Redesigning a minibinder for S-adenosylmethionine decarboxylase proenzyme

The surface this binder covered was the face and exposed edge of a beta sheet, where hydrophobic side chains lay among charged ones. It belonged to the S-adenosylmethionine decarboxylase proenzyme of an unclassified Armatimonadota bacterium.

Target sequence: MGSHLLVELYGCDGRSLEQEAFVRDAMVEAAKRSNASVVTDSFHEFKPYGVSGAVIIQESHFTIHTWPEHGYAAIDLFYCSSTVAVDEAVRTLQQRFGAARTSYLLVRRGLQGEVER

Starting binder, 92 residues: GKKSRAVLSAERVADFLFPDEDEEESEELRKAVKKAVEESQDKLEKEAIENINKEPKGIEKASIPIDIDVDGNKIEIKNSLTISKEKVDENQ

In silico complex, binder last:
Amino acid sequence: MGSHLLVELYGCDGRSLEQEAFVRDAMVEAAKRSNASVVTDSFHEFKPYGVSGAVIIQESHFTIHTWPEHGYAAIDLFYCSSTVAVDEAVRTLQQRFGAARTSYLLVRRGLQGEVER
Amino acid sequence: GKKSRAVLSAERVADFLFPDEDEEESEELRKAVKKAVEESQDKLEKEAIENINKEPKGIEKASIPIDIDVDGNKIEIKNSLTISKEKVDENQ
């Protein structure tokens, strides 16, 4: 049974959000601090601004899209295990990007025997 | 014009829950979800700002549950906001 946490970071340091290497390192660190087992990652820097990427973990995956010009990042944390410390992942990302505000929504559907897709 | 933070969050949640735009069947539920998330974000923001000045650690975390039921389709959302006092003051 999986969980999906939608994370939005606001008021971020724009320079950190435009640098692929910084974004990759922050996302991988967040996965590791959440007790997830990192398998691989893939990140891409876009013109004129922005980074998109994913960290594949054995339990699922984390993704990010950034808008450095707005100091904004949209992050999705998919995970299945209760051993994933998702709050630590969020705290890591908030700190690494210098977010002034972090909004996150844990979404679940009715579980009368099945998760809708 | 730029969309507010609450509108952006609501659109992301709706796009996740209703990705295929199975238009008529999910339209009412999509609207209910967007409205509930938008209203919840505004309420959380006010509560978090009011409480952060009282928080000794300079970090405030507030959460509101959102329960949506449209014609037996149930969706549960836990909406959370974290504000850092140091970053809020610096960005003001």

The binder's first helix lay across the sheet, its second strand paired with the target's edge from Ala100 to Gly110, and its second and third helices added flanking contacts. Every structure and outcome here came from computation, and none was confirmed by experiment. Each trial made one or two swaps in the best binder so far, the current lead.

1. Ser84Arg + Lys87Arg was expected to weaken the complex. Binder Ser84 had paired its backbone with target Ala100, while Lys87, in the third helix, rested against target Gly98 and Ala100. The variant could not be placed reliably, so neither swap could be singled out, and both were dropped.

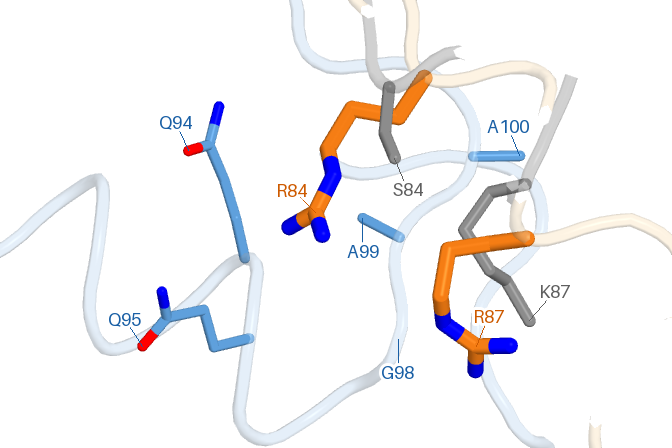
Ser84Arg + Lys87Arg near target Gln94, Gly98 and Ala100, with old side chains gray, new ones orange and target residues blue. Throughout, dashed lines are the polar contacts of just the one model drawn; only those that persist from model to model count as bonds in the text.

2. Ser9Leu was classed by the prediction as strongly affinity-enhancing. In the first helix, serine had hydrogen-bonded to target Glu8; leucine instead lay against target Glu8 and Leu105. Burying more nonpolar surface probably outweighed the lost bond, although contacts also changed elsewhere. This became the current lead.

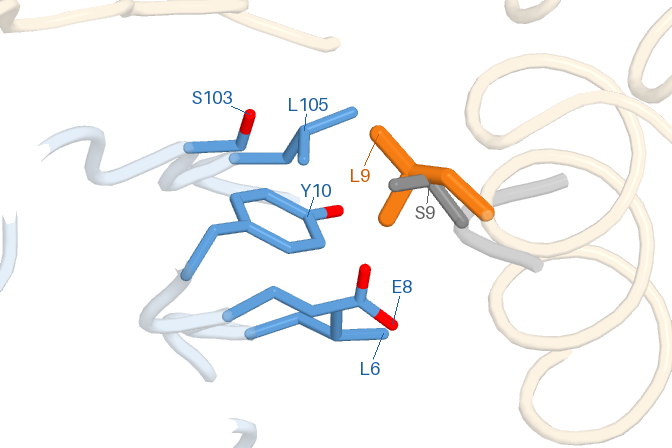
Ser9Leu beside target Leu6, Glu8 and Leu105.

3. For Arg12Lys, predicted affinity declined sharply. This first-helix arginine had formed salt bridges with target Glu8 and Asp76 and hydrogen bonds to the target backbone at Val7 and Ile75. Lysine gave no dependable binding arrangement. It kept the charge but presumably could not replace arginine's broad fan of hydrogen-bond donors. Arginine stayed.

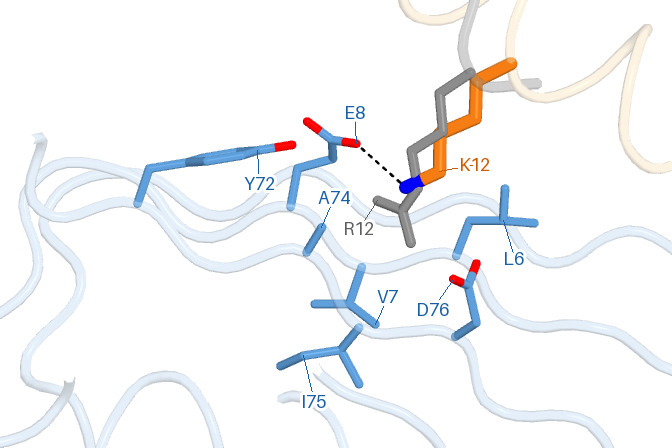
Arg12Lys among target Val7, Glu8, Ile75 and Asp76.

4. Seemingly, Ile83Phe had lower modelled affinity than the current lead. Both side chains leaned from the second strand onto target Arg101, and binder Leu81 even gained contact with target Ser103. The contacts did not explain the decline, and isoleucine remained.

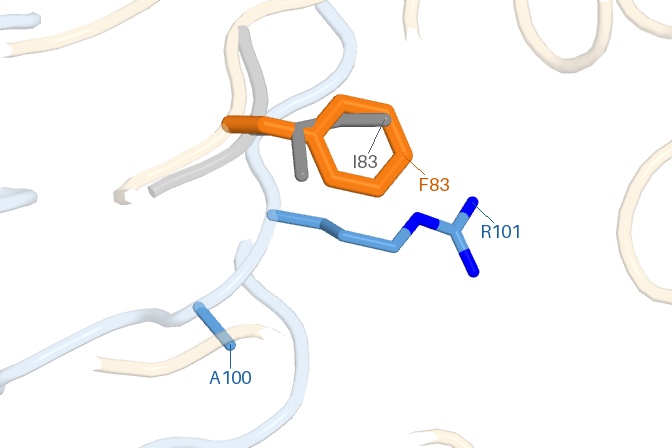
Ile83Phe next to target Ala100 and Arg101.

5. Glu45Arg was expected to weaken the complex greatly. Glutamate had reached from the second helix to form a salt bridge with target Arg101. With the charge reversed, the binder's placement became uncertain, plausibly because an attraction had given way to repulsion. The swap was discarded.

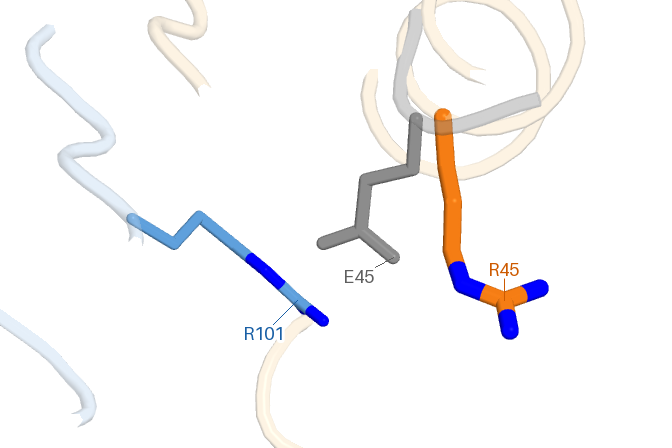
Glu45Arg with target Arg101.

6. Val13Ala + Thr82Ile came out as affinity-enhancing in the calculation. In the first helix, valine had rested on target Leu6, which alanine only grazed. In the second strand, isoleucine gave up threonine's hydrogen bond to target Gln94 but kept the backbone pairing with target Thr102 and the contact with target Tyr104. This trial alone could not divide the credit, and both swaps were carried forward.

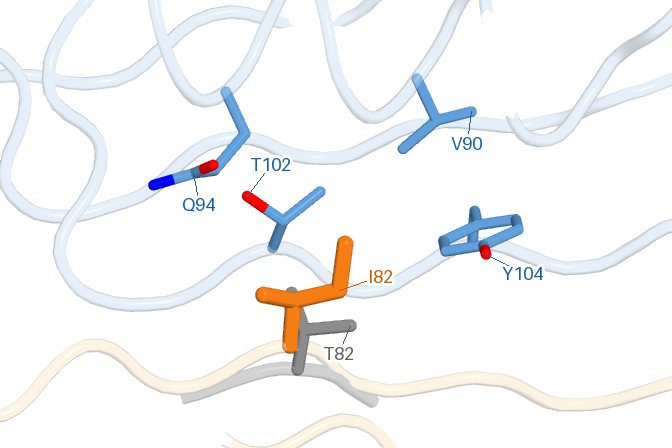
Thr82Ile near target Gln94, Thr102 and Tyr104.

7. For Leu9Arg + Leu81Ala, computed affinity fell steeply. The new arginine formed a salt bridge with target Glu8, but the binder shifted and its Glu45 lost the bridge to target Arg101. Binder position 81 made little contact either way. A charge may have suited the pocket beside target Leu105 poorly, though the swaps were not separated. Neither was kept.

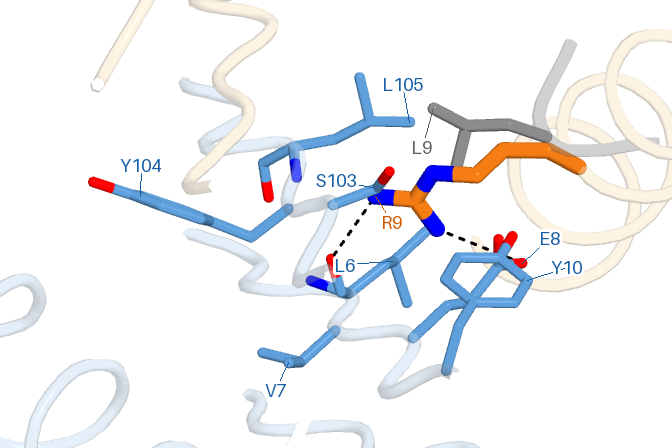
Leu9Arg among target Glu8, Ser103 and Leu105.

8. Leu9Phe + Glu76Asp appeared to have about the same predicted affinity as the current lead. Phenylalanine kept leucine's contacts and added target Ser103 and Tyr104, suggesting room for a larger hydrophobic group. In the second strand, aspartate preserved the backbone pairing with target Arg108. The current lead stood.

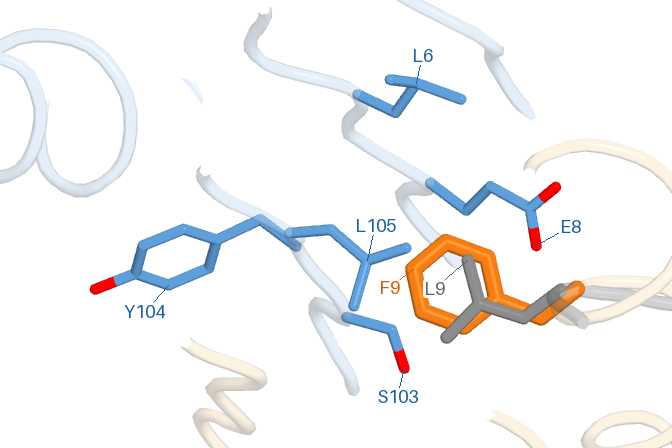
Leu9Phe with target Glu8, Ser103, Tyr104 and Leu105.

9. Leu17Ser + Glu76Arg was expected to loosen the complex. Both positions kept their backbone hydrogen bonds, but serine lost the first-helix leucine's contact with target Val107, and arginine brought a positive charge beside target Arg108. Either could have been costly, and the pair was set aside.

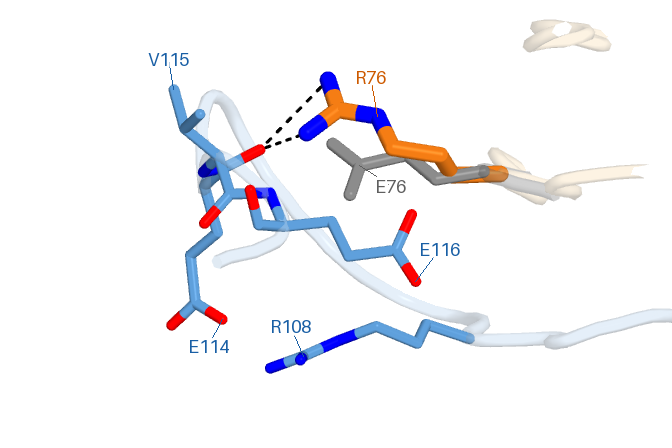
Glu76Arg near target Arg108, Glu114 and Glu116.

10. Arg5Trp + Ser84Met was predicted to be roughly affinity-preserving. In the first helix, tryptophan stayed on target Tyr10 and traded target Arg101 for Tyr72, removing a close pair of like charges. Methionine kept the backbone bond to target Ala100 and reached target Gln94. These new contacts brought no clear net benefit, so neither swap was adopted.

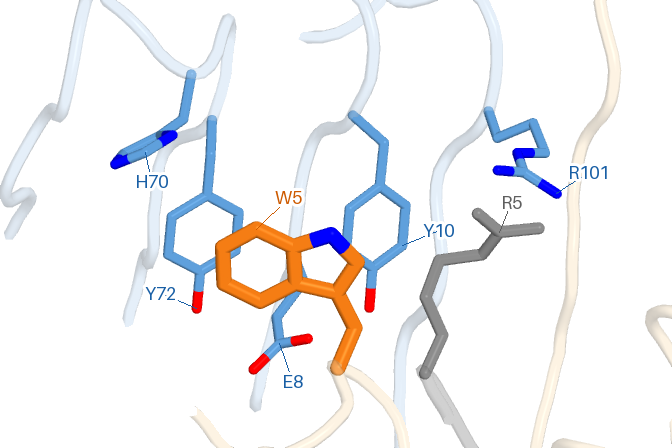
Arg5Trp beside target Tyr10, Tyr72 and Arg101.

11. For Lys78Arg + Ile82Pro, modelled affinity dropped heavily. These second-strand positions had paired with the target backbone at Leu106 and Thr102, and the variant found no convincing fit. Proline lacks an amide hydrogen and distorts strands, making it the likelier cause, though it was not tested alone. Both swaps were rejected.

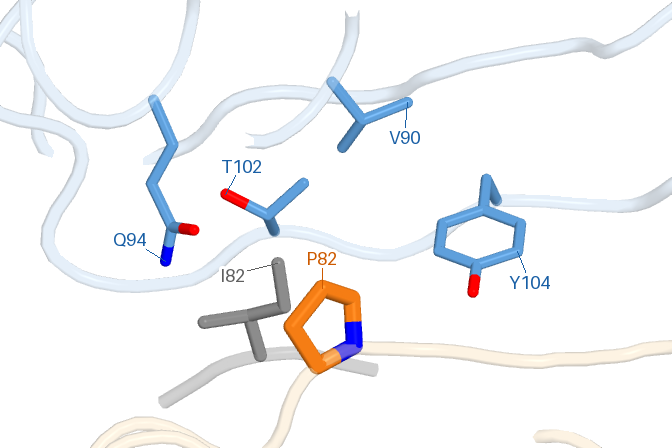
Ile82Pro with target Gln94, Thr102 and Tyr104.

12. Ile82Thr seemed, by prediction, to bind less tightly than the current lead. Restoring threonine kept the backbone pairing with target Thr102 but lost the contact with target Tyr104. Because binder Ala13 remained, this isolated a benefit of isoleucine, probably from its greater nonpolar surface. Isoleucine was retained.

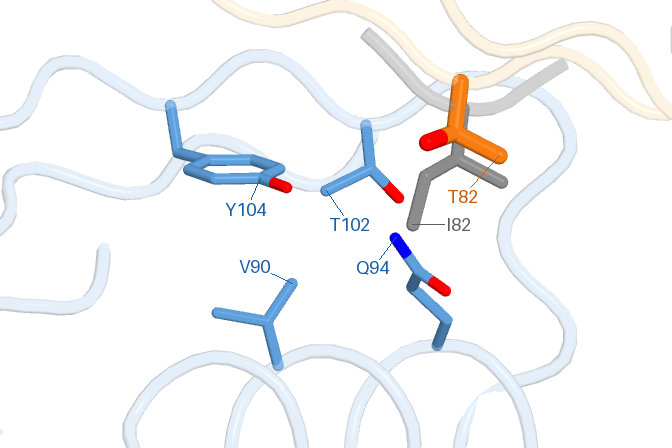
Ile82Thr near target Val90, Thr102 and Tyr104.

13. Phe18Asp + Gly72His was expected to weaken the complex severely. Both sat in binder loops: phenylalanine only brushed target Arg109, and glycine had no consistent contact. The variant could not be positioned with confidence, which such sparse contacts did not explain. The binder's own fold may have suffered, and the original loops stayed.

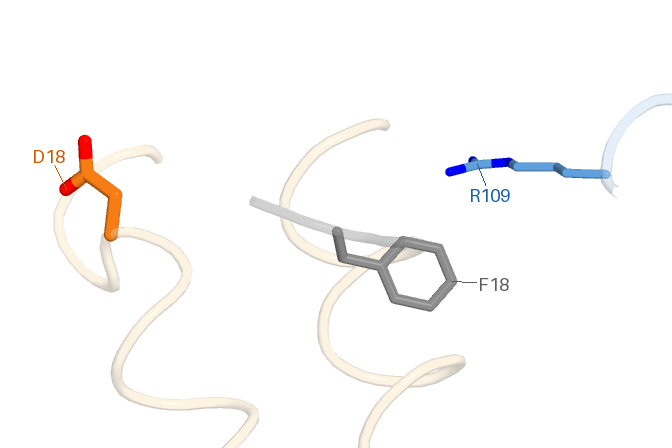
Phe18Asp near target Arg109, with the variant laid onto the earlier design's pose.

14. Lys87Trp was computed to be affinity-enhancing. Lysine had formed a salt bridge with target Asp13 and touched target Gly98 and Ala100. Tryptophan settled against target Tyr10, Ala100 and Arg101, and binder Ser84 gained a hydrogen bond to the target's Ala100 backbone. The broad ring plausibly buried enough surface to repay the lost bridge. This became the current lead.

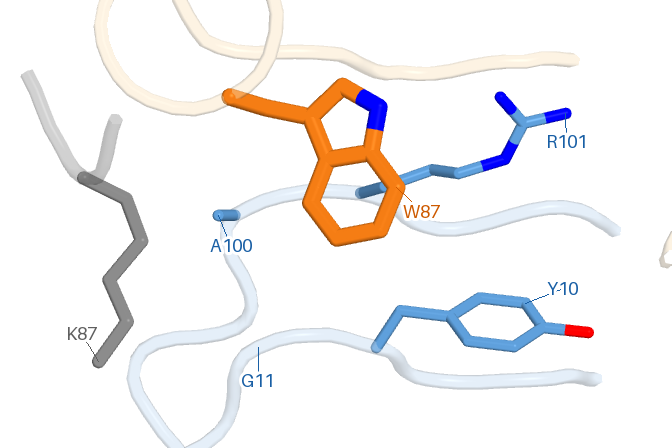
Lys87Trp among target Tyr10, Ala100 and Arg101, with the old binder laid onto the new pose.

15. For Arg5Lys, predicted affinity held about steady. Lysine kept the contacts with target Tyr10 and Arg101 without the close approach of like charges. As in trial 10, relieving that apparent repulsion made little difference, and arginine remained.

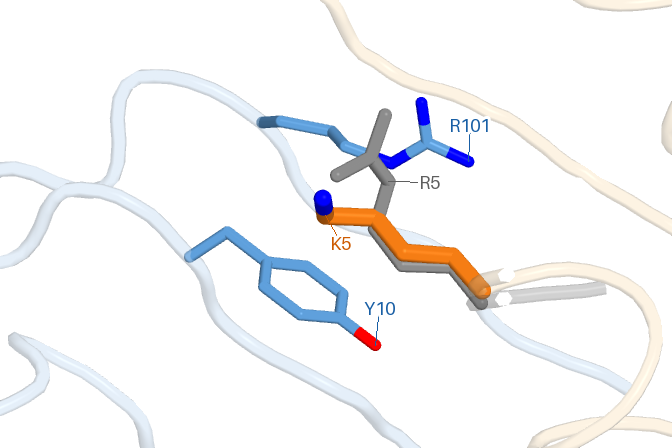
Arg5Lys beside target Tyr10 and Arg101.

16. Seemingly, Asp69Glu + Leu81Phe had far lower computed affinity than the current lead. Binder position 69, in the first strand, made no lasting target contact before or after. Phenylalanine kept leucine's contact with target Arg101 and added target Thr102. Nothing in those contacts accounted for so large a loss, and the pair was dropped.

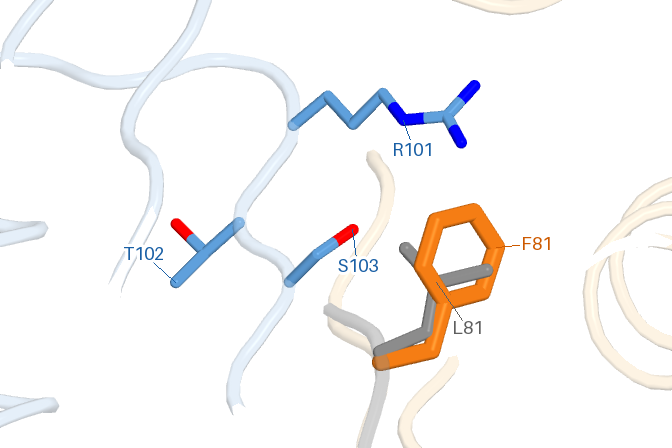
Leu81Phe alongside target Arg101, Thr102 and Ser103.

17. Phe16Leu + Ser80Thr was expected to strengthen the complex. In the first helix, leucine stayed on target His4 and exchanged target Phe78 for Leu6. Threonine preserved serine's backbone pairing and packing with target Tyr104. Elsewhere, binder Trp87 reached target Gly11, while binder Lys61 and Ile82 lost contacts. A snugger leucine or threonine's preference for strands may have helped; both swaps entered the current lead.

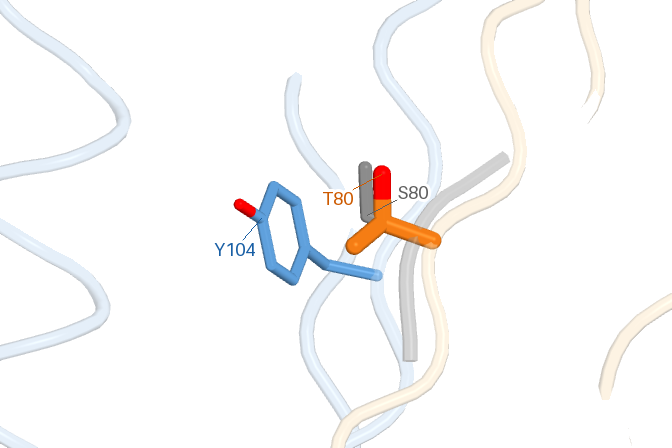
Ser80Thr with target Tyr104.

18. Glu45Lys was classed by the prediction as strongly affinity-lowering. The salt bridge to target Arg101 vanished, and lysine found no stable partner on the target. Together with trial 5, this suggested that the position needed its negative charge, and glutamate stayed.

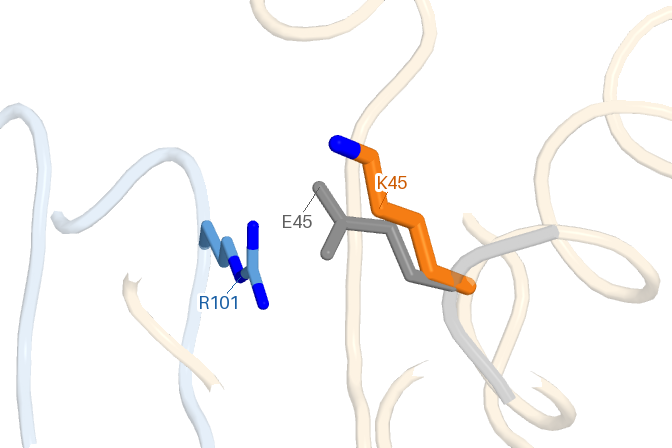
Glu45Lys with target Arg101.

19. For Arg5Val + Arg12Tyr, modelled affinity declined. Valine still touched target Tyr10 and Arg101. Tyrosine lay against target Leu6 and Glu8 and kept the hydrogen bond to target Ile75, but lost the salt bridges and the bond to target Val7. Earlier trials pointed to binder position 12 as the likelier cause, though this one could not prove it. Neither swap was kept.

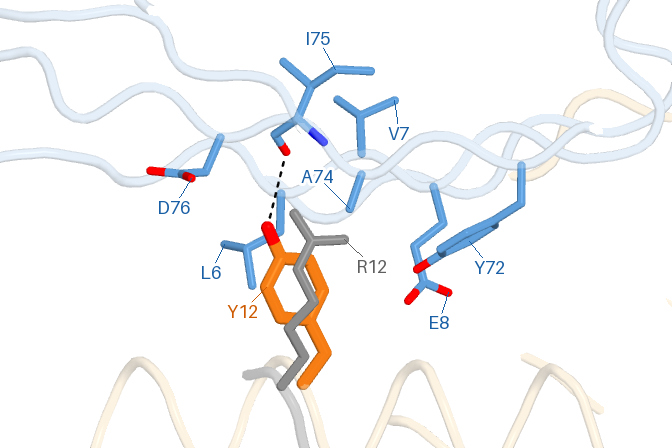
Arg12Tyr among target Leu6, Glu8, Ile75 and Asp76.

The best design overall came from trial 17 and carried Ser9Leu + Val13Ala + Phe16Leu + Ser80Thr + Thr82Ile + Lys87Trp. It was predicted to bind far better than the starting binder, with a confidently modelled interface.

Final sequence: GKKSRAVLLAERAADLLFPDEDEEESEELRKAVKKAVEESQDKLEKEAIENINKEPKGIEKASIPIDIDVDGNKIEIKNTLIISKEWVDENQ

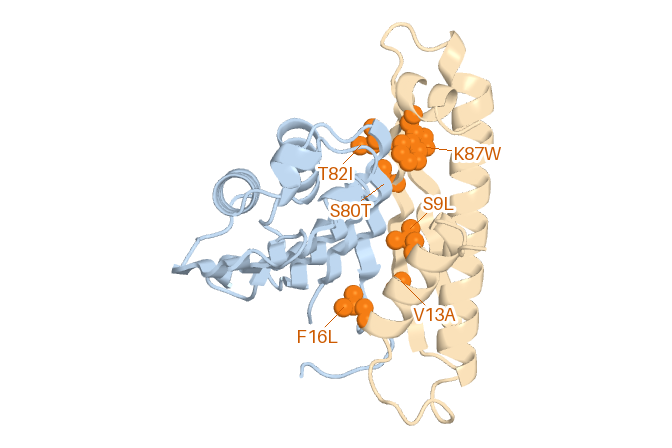
The final complex, with the target pale blue, the binder pale orange and side chains that differ from the start as orange spheres.

So what did this target want from a binder? The predictions favored two charged anchors: binder Arg12, facing target Glu8 and Asp76, and binder Glu45, facing target Arg101. Around them they favored hydrophobic side chains on the binder: leucine, or perhaps phenylalanine, at 9 against target Leu105, isoleucine at 82 on the sheet's edge, and tryptophan at 87 against target Tyr10. Beneath these contacts ran the backbone pairing of the binder's second strand, from position 76 to 84. Binder Ala13, Leu16 and Thr80 were favored only as members of pairs, while position 5 tolerated several side chains.

The predictions disfavored replacing binder Arg12, even with lysine, putting a positive charge at 45, or placing phenylalanine at 83. Paired swaps warned, less directly, against proline in the pairing strand, arginine at 9, phenylalanine at 81, losing the leucine at 17, and assuming that loops with little target contact were free to change.